Mutations in an antibody Fv against a 4Fe-4S dicluster protein

The target is a bacterial 4Fe-4S dicluster domain-containing protein. Its site spans short helices and cysteine-containing loops, where aliphatic side chains lie among charged residues and exposed backbone groups.

Target sequence: MKHIIVKPESCTGCRLCQLTCSAQNFRLNTHKSARVGIVPRFPEGYFEVHLCNQCGVCQSACLVEAILVDANGAYVIDDSKCIDCGACVDSCPQKAIFRSPASPHPYMCNLCGACVPNCAAQALSWEEER

The binder is an antibody Fv with the starting sequence: VH: QVQLQQSGAELVRPGTSVKISCKASGYTSDYYLIGWVKQRPGHGLEWIGDIYIENGKTNYNEKFKGKATLTADTSSSTAYMQLSSLTSEDSAVYFCATRRSRGEYWGQGTTLTVSS VL: DIQMTQSSSSFSVSLGDRTTITCKASEDIYNVVAWFQQKPGNAPRLLISGASRLQTGVPSRFSGSGSGKDYTLSITSLQTEDVATYYCQQHFGGRWTFGGGTKLEIK

Structure prediction before any mutation:
């Protein structure tokens, strides 16, 4: 399975990955509904890139077993089981589970890959298989 | 508005069994988790286990396996806890609880007294 | 099982003062921590979930913090209605454990 690699030292903060992700996944022209977070850090002058790394902590935090792994290896919240308690959001070590008006429940990266070709700084890339 | 109503206090003899109920009302969905908690003076709060009302799936604290049996009736939205082979150590207040998106709801508690 | 240890069984605190209650997990629990208030004769009341998320209807003088194994409940400007026993609780991996409780008293 391929995973998206994050090189946060390369990130310029342009947010094109967020715009692409929102358009791809929610048909919205906003960075605020994206499945990836870009957080500027002052005064250090760098950007944190918050993207799911498929560690599975969210699944262990879920009270109602609403978090499943799909065929691509992405962690997915089953909206029919989710009780919107926020345990997964609070537990994520990557701070990569998001809420927005685009969805009634939290969401994270689904490994669609739309963001990768749009990151000119190559802060996001596919993992090379050996 | 969610409410959990537990069955009344029980006074029972050692070696018998008791069944405590927890009826849920005010829910708009059948999928939710009911947890059970034991409280004795000097021992704090202990999780016994939980059950999904919709499908009866259970998860137990190993300490209470063989002591507690959790069941549910989906049509009445009622969870049950049976405690078997009762001893004085089982004398406690027992709570049921559930968490929803707008908070956590607890039953009023059921006092069990095991006395010879 | 993951153990939750509260460092003190009781505190005596003056009205209006700030107080903190600490809870230590035996292993990393990734903020899967709740804080409960319980008064005699009542069921526990959820104050804080996710280590720091304040529940609806809970006064803003309550706050939670921490990460990894170490978690804290803080009460600023203690009021008479805050006299209670406070429990931390974790549910990481679907197994709940509670701290032993900390009783707040007014001195």
């Amino acid at each position: 399975m391929k995973h998206i690699i994050v090189k946060p030292e390369s990130c310029t903060g342009c947010r094109l990955c967020q715009l692409t992700c929102s358009a791809q996944n929610f048909r919205l022209n906003t960075h605020k509904s994206a499945r990836v977070g870009i957080v500027p850090r002052f005064p250090e002058g760098y950007f944190e890139v918050h993207l799911c790394n498929q560690c599975g902590v969210c699944q262990s935090a879920c009270l109602v077993e609403a978090i499943l792994v799909d065929a691509n290896g992405a962690y997915v919240i089953d909206d029919s089981k989710c009780i919107d308690c926020g345990a997964c959001v609070d537990s994520c070590p990557q701070k990569a589970i998001f809420r927005s008006p685009a969805s009634p429940h939290p969401y994270m990266c689904n490994l669609c890959g739309a963001c990768v070709p749009n990151c000119a700084a190559q802060a996001l890339s596919w993992e090379e298989e050996r | 508005q969610v409410q959990l109503q537990q069955s009344g206090a029980e006074l029972v003899r050692p070696g018998t069994s008791v069944k405590i109920s927890c009826k849920a009302s005010g829910y708009t969905s059948d999928y939710y988790l009911i947890g059970w908690v034991k409280q004795r003076p000097g021992h704090g709060l202990e999780w016994i286990g939980d059950i999904y009302i919709e499908n009866g799936k259970t998860n137990y604290n190993e300490k209470f396996k063989g002591k507690a049996t959790l069941t549910a009736d989906t049509s009445s939205s009622t969870a049950y806890m049976q405690l078997s082979s009762l001893t004085s150590e089982d004398s406690a207040v027992y709570f049921c609880a559930t968490r929803r998106s707008r908070g956590e709801y607890w039953g009023q508690g059921t006092t069990l007294t095991v006395s010879s | 099982d993951i153990q939750m240890t509260q460092s003190s069984s009781s505190f005596s605190v003056s009205l209006g003062d700030r107080t903190t209650i600490t809870c230590k997990a035996s292993e990393d629990i990734y903020n899967v921590v709740a804080w409960f208030q319980q008064k005699p004769g009542n069921a526990p009341r959820l104050l804080i979930s996710g280590a720091s998320r304040l529940q609806t209807g809970v006064p803003s003088r309550f706050s939670g913090s921490g990460s990894g194994k170490d978690y804290t409940l803080s009460i600023t400007s203690l009021q008479t209605e805050d006299v209670a026993t406070y429990y931390c609780q974790q549910h990481f991996g679907g197994r709940w454990t509670f701290g032993g409780g900390t009783k707040l008293e007014i001195k």

All structures and binding outcomes here are computed, and none is measured. Binder residues are marked HC (heavy chain) or LC (light chain), and unmarked residues belong to the target. Numbering is sequential along each chain. Each mutant is compared with the working design, the best so far, which is initially the starting Fv.

1. LC Y30M is predicted to impair binding severely. In CDR-L1, LC Tyr30 rests against Val57 and Pro93, whereas with methionine the complex cannot be modelled reliably. A flat, rigid ring probably covers this nonpolar patch better than a flexible chain does. The tyrosine is kept.

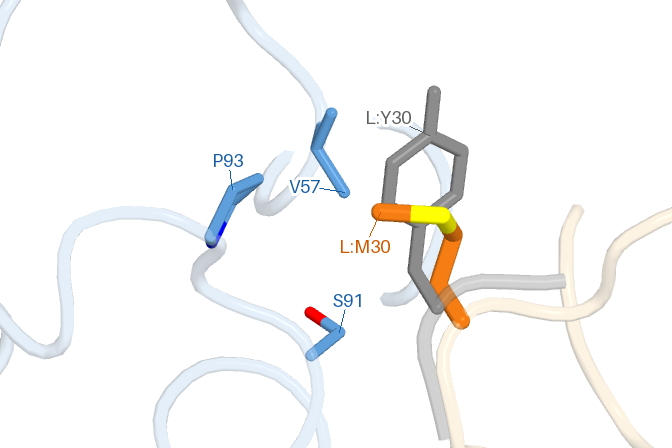
LC Y30M near Val57, Ser91 and Pro93, with the old side chain in gray, the new one in orange and target residues in blue. The close-ups each come from a single predicted structure, whose polar contacts are dashed; the text goes by what most predictions agree on, which may be fewer bonds.

2. For HC Y31S, the computed effect on binding is unfavorable. HC Tyr31, in CDR-H1, has no consistent target contact at this stage, yet serine leaves the placement of the Fv uncertain. The contacts do not explain the loss, and the mutation is dropped.

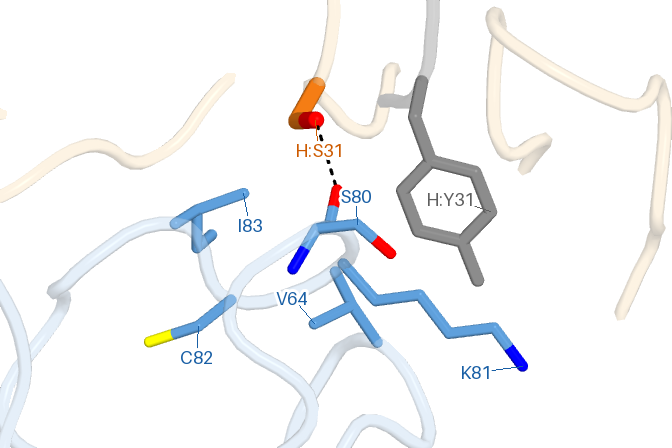
HC Y31S with target Val64 and Ser80 through Ile83.

3. Taken alone, the LC F92Q mutant is expected to bind far less tightly than the working design. LC Phe92 of CDR-L3 lies against Ser60, and glutamine yields no dependable bound arrangement. A polar amide seems a poor substitute for a ring on this helical surface, so phenylalanine stays.

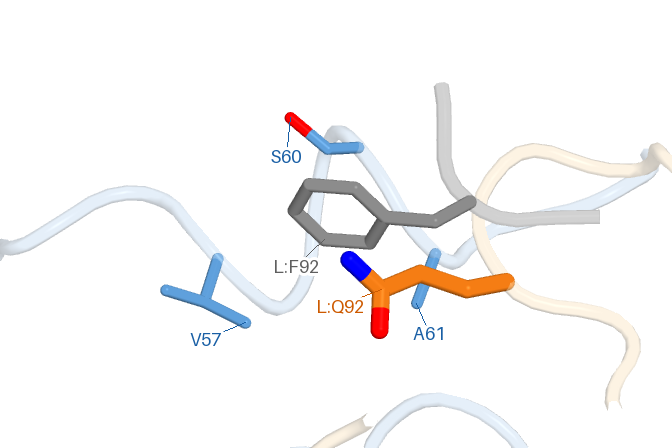
LC F92Q with target Val57, Ser60 and Ala61.

4. Under LC G50R, the modelled interaction with the target is strongly disfavored. LC Gly50 of CDR-L2 only grazes Asp90. Arginine could in principle pair with that carboxylate, but the mutant has no well-defined binding mode, perhaps because there is too little room for a long side chain. Glycine is retained.

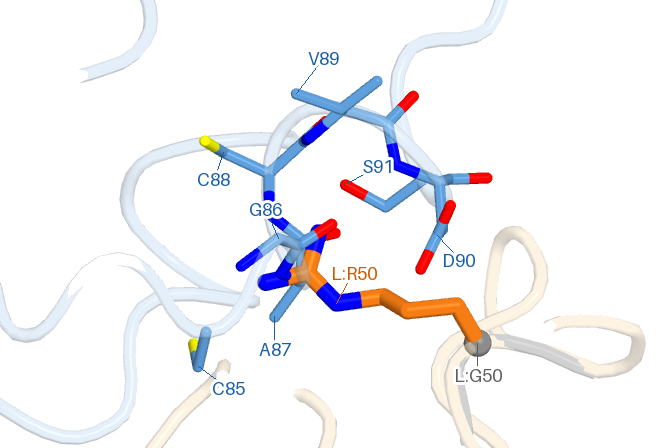
LC G50R laid onto the earlier design's pose, with target Cys85 through Ser91.

5. HC Y52R is predicted to improve binding. In CDR-H2, the tyrosine contacts Val64 and hydrogen-bonds to the Leu63 backbone. Arginine keeps the Val64 contact and reaches Lys81, lying against it and bonding to its backbone. Elsewhere, HC Ser101 gains a backbone hydrogen bond with Asp84 and LC Phe92 meets Val57, while LC Asn31 loses its bond to the Asp90 backbone. The benefit may therefore involve a resettling of the wider interface. This mutant becomes the working design.

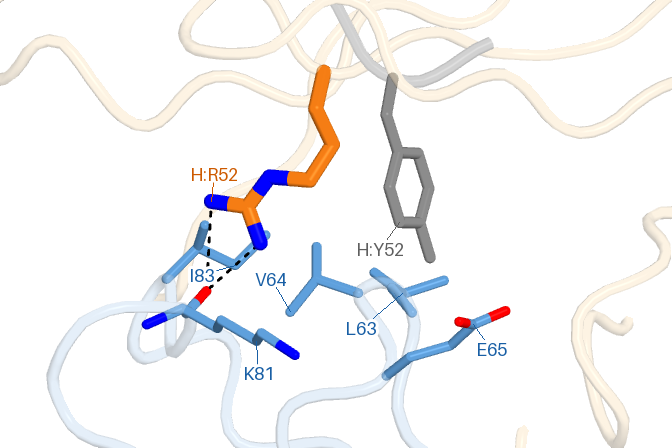
HC Y52R with target Leu63, Val64, Glu65, Lys81 and Ile83.

6. For LC G94R, the computed effect on binding is favorable. The CDR-L3 glycine hardly reaches Ser60, whereas arginine extends along Leu63 and Glu65, hydrogen-bonds to the Leu63 backbone and forms a salt bridge with Glu65. Its aliphatic stem and cationic tip appear well matched to a loop where hydrophobic and acidic residues adjoin. The mutation is carried forward alongside HC Y52R.

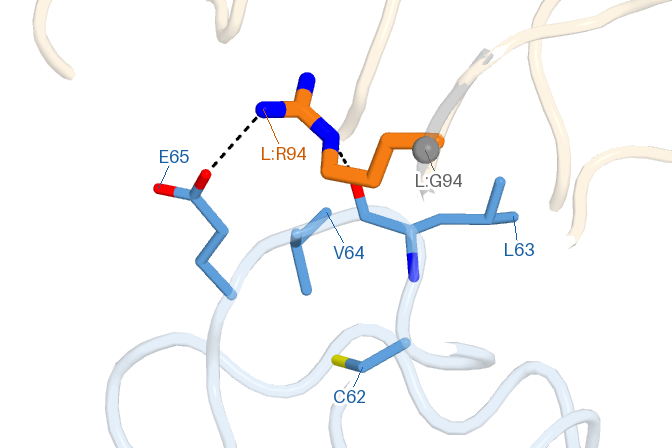
LC G94R with target Cys62 through Glu65.

7. Taken alone, the LC R94Y mutant is expected to bind much less tightly than the working design. Tyrosine still covers Leu63 and Glu65, but its hydrogen bond goes to the backbone of Gln59 instead of Leu63, and the salt bridge disappears. This suggests that bulk is insufficient here and that the charge or bonding geometry of arginine matters. LC Arg94 stays.

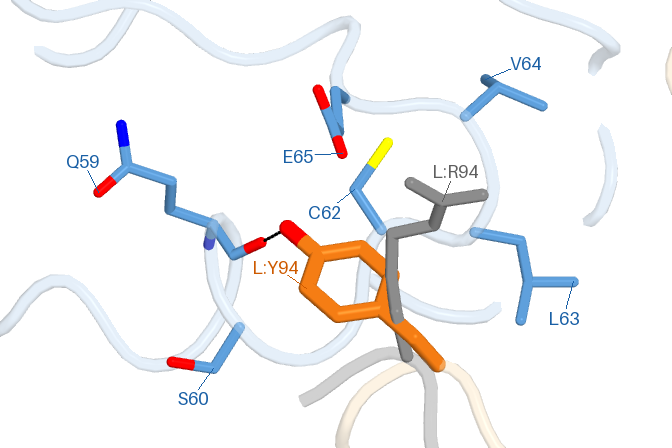
LC R94Y with target Gln59, Ser60 and Cys62 through Glu65.

8. Under LC G93A, the modelled interaction is essentially unaffected. Glycine and alanine at this CDR-L3 position make the same backbone-to-backbone hydrogen bond with Ser60. That bond needs no side chain, which probably explains why an added methyl group matters little. The working design is unchanged.

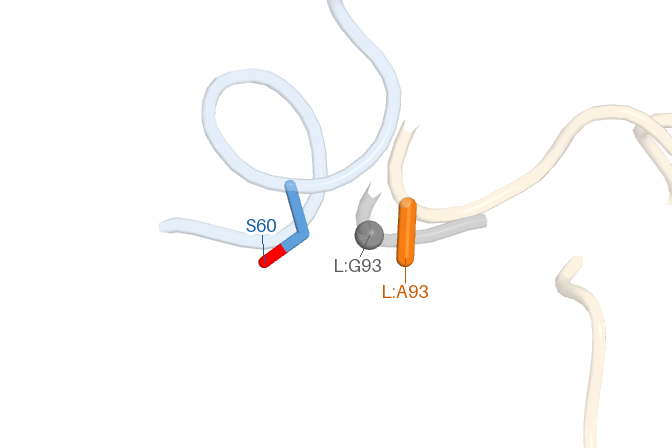
LC G93A with target Ser60.

9. LC F92N is predicted to impair binding sharply. In the working design, LC Phe92 now spans Val57, Ser60 and Ala61, and with asparagine no trustworthy complex emerges. As with glutamine, a polar amide apparently cannot replace the ring on this largely nonpolar patch. The mutation is discarded.

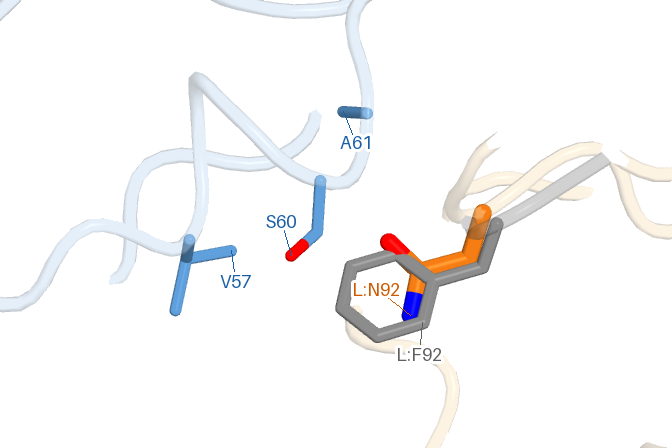
LC F92N laid onto the earlier design's pose, with target Val57, Ser60 and Ala61.

10. For HC R99F, the computed effect on binding is favorable. HC Arg99 of CDR-H3 sits against Leu63 and Cys85 with no salt bridge to the target. Phenylalanine touches the same residues, so the gain plausibly comes from placing a hydrophobic ring, instead of a charge, against nonpolar neighbors. Although HC Ser101 loses its packing against Asp84, the mutation joins the working design.

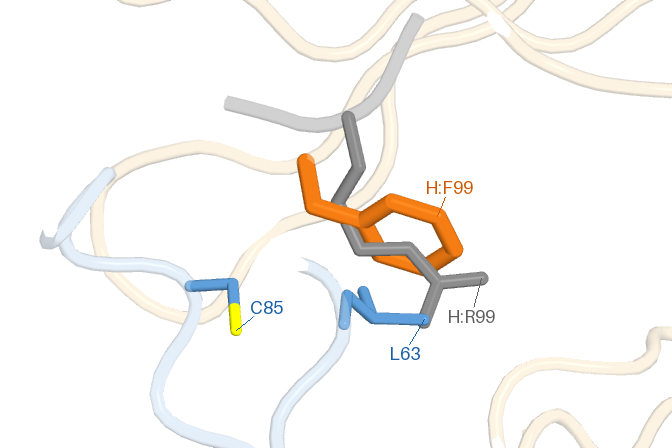
HC R99F with target Leu63 and Cys85.

11. Taken alone, the HC R52Y reversion is expected to bind far less tightly than the working design. By now HC Arg52 contacts Val64 and hydrogen-bonds to its backbone. Tyrosine lies against Val64 and Ile83 and bonds to the Lys81 backbone, while HC Ser101 gains a bond to the Asp84 backbone. These contacts do not account for the large loss, and they argue against the Lys81 bond as the sole source of the gain in mutant 5. Positive charge near Glu65 may help, although no salt bridge appears from this position. Arginine is retained.

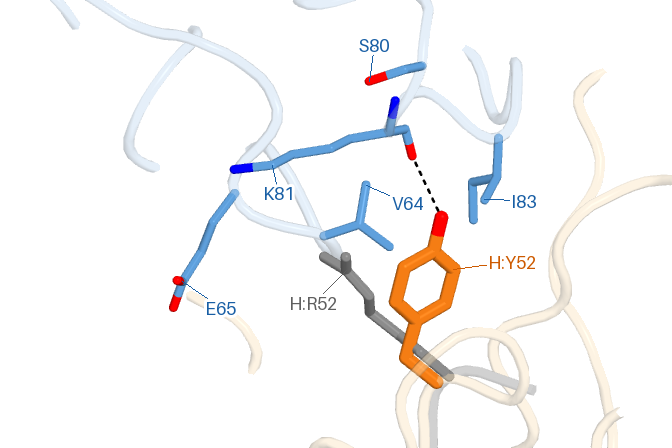
HC R52Y with target Val64, Glu65, Ser80, Lys81 and Ile83.

12. Under LC G93N, the modelled interaction is about as strong as before. Asparagine preserves the backbone bond with Ser60 and adds a further hydrogen bond to that residue. However, LC Val32 loses contact with Ser91, and LC Phe92 with Val57, so the new bond may be offset by poorer packing. Glycine remains in place.

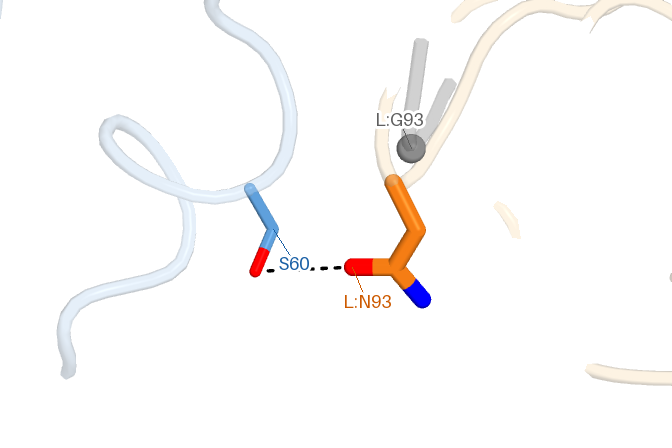
LC G93N with target Ser60.

13. HC S101Q is predicted to make little difference to binding. Both serine and glutamine at this CDR-H3 position pair with Asp84 through a main-chain hydrogen bond. The longer side chain finds no additional partner, consistent with a role played mainly by the backbone. Serine is kept.

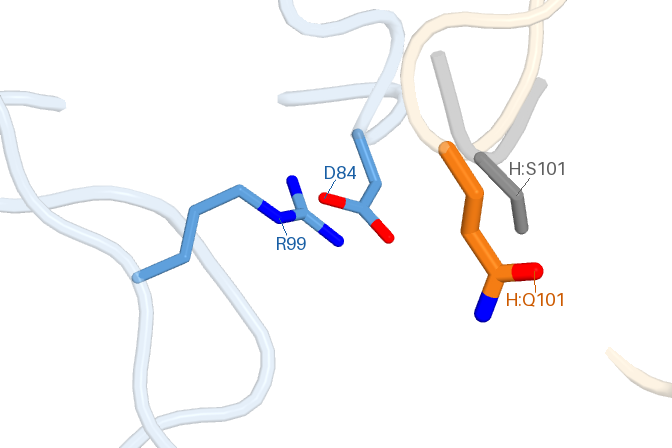
HC S101Q with Asp84 and Arg99 of the target.

14. For LC F92L, the computed effect on binding is unfavorable. Leucine retains the Ser60 contact but no longer reaches Val57 or Ala61. LC His91 gains a bond to the Ala61 backbone, but HC Tyr31 loses its packing against Ser80, LC Tyr30 its contact with Ser91, and HC Ser101 its backbone bond with Asp84. The penalty is milder than those of the amides in earlier designs, suggesting that hydrophobicity helps and that the breadth of the ring also counts. Phenylalanine stays.

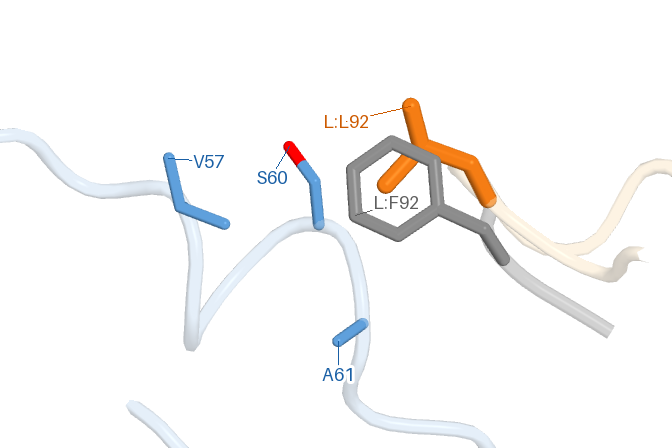
LC F92L with target Val57, Ser60 and Ala61.

15. Taken alone, the LC G50P mutant is expected to bind much less tightly than the working design. Where glycine only brushes Asp90, proline presses against Gly86, Ala87 and Asp90. LC Asn31 gains a bond to the Asp90 backbone and LC Val32 meets Ala61, but LC Arg53 comes close to the like-charged target Arg99. HC Arg52 loses its packing against Val64, HC Phe99 its contact with Cys85, and HC Arg100 its bond to the Ile83 backbone. Together with the arginine mutant, this suggests that added bulk here pushes the target out of position. Proline is not adopted.

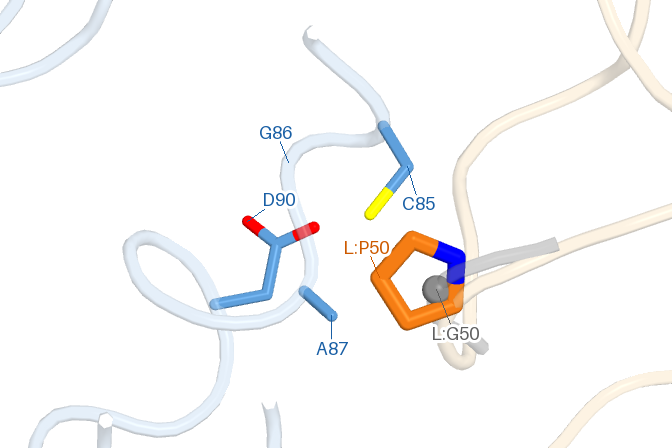
LC G50P, with the old binder laid onto the new pose, beside target Cys85, Gly86, Ala87 and Asp90.

16. Under LC R53T, the modelled interaction is disfavored. LC Arg53 of CDR-L2 forms a salt bridge with Asp90, whereas the short, neutral threonine makes no lasting contact. HC Arg100 also loses its bond to the Ile83 backbone. Removal of the charge pair is the likeliest cause, and arginine is kept.

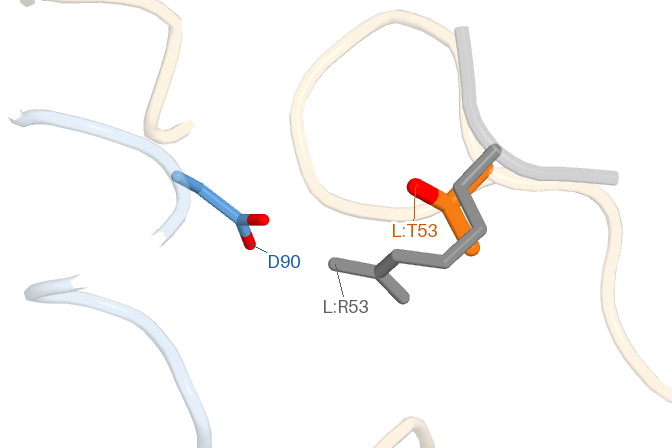
LC R53T with target Asp90.

17. HC Y31I is predicted to impair binding. Unlike in the starting Fv, HC Tyr31 now lies against Ser80 and Lys81 and hydrogen-bonds to the Ser80 backbone. Isoleucine only skims the loop from Ser80 to Ile83, and the contacts of HC Phe99 with Cys85 and HC Arg100 with the Ile83 backbone are lost. The branched side chain probably lacks the reach and polar tip that suit this loop. Tyrosine is retained.

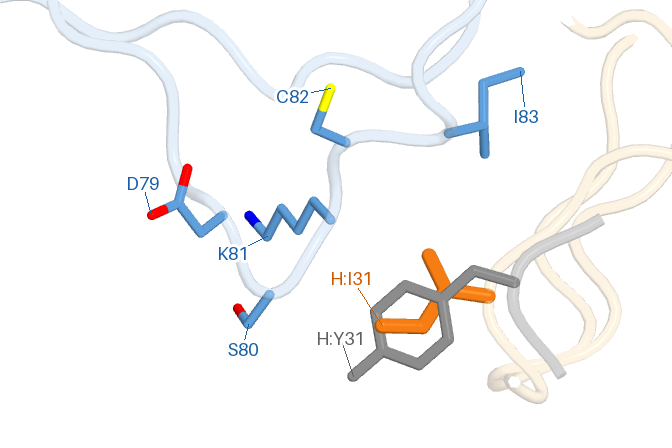
HC Y31I with target Asp79 through Ile83.

The best design overall carries HC Y52R, HC R99F and LC G94R. It is predicted to bind far better than the starting Fv, and its interface is modelled with confidence.

Final sequence: VH: QVQLQQSGAELVRPGTSVKISCKASGYTSDYYLIGWVKQRPGHGLEWIGDIRIENGKTNYNEKFKGKATLTADTSSSTAYMQLSSLTSEDSAVYFCATFRSRGEYWGQGTTLTVSS VL: DIQMTQSSSSFSVSLGDRTTITCKASEDIYNVVAWFQQKPGNAPRLLISGASRLQTGVPSRFSGSGSGKDYTLSITSLQTEDVATYYCQQHFGRRWTFGGGTKLEIK

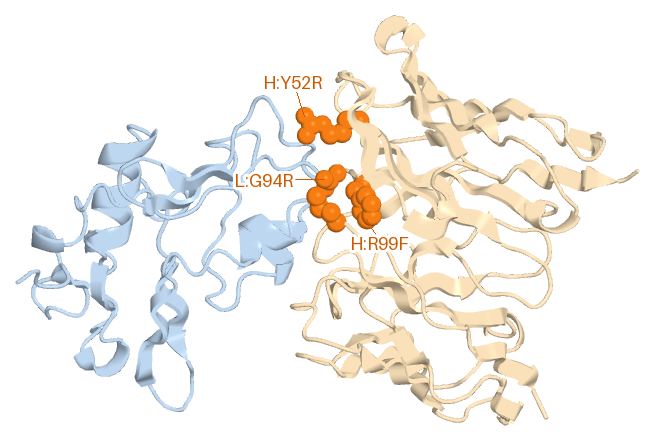
The whole final complex, with the target in pale blue, the binder in pale orange and the side chains that differ from the start as orange spheres.

The predictions favor a binder that meets the Leu63 to Glu65 loop with both hydrophobic and cationic groups. HC Phe99 supplies a ring against Leu63 and Cys85, LC Arg94 pairs with Glu65 and bonds to the loop backbone, and HC Arg52 engages Val64. Around this center, they favor aromatic side chains at LC 92 over Val57, Ser60 and Ala61, at LC 30 over Val57, Ser91 and Pro93, and at HC 31, where tyrosine meets Ser80 and Lys81. A long, positive side chain at LC 53 suits Asp90. HC Lys57 and HC Arg102 also form salt bridges, with Glu65 and Asp90 respectively, although their contributions are untested.

LC 93 and HC 101 bond through the backbone and tolerate the substitutions tried. The predictions argue against adding bulk at LC Gly50, exchanging the surrounding aromatic rings for aliphatic or small polar side chains, and replacing the arginines at HC 52, LC 53 and LC 94 with neutral residues.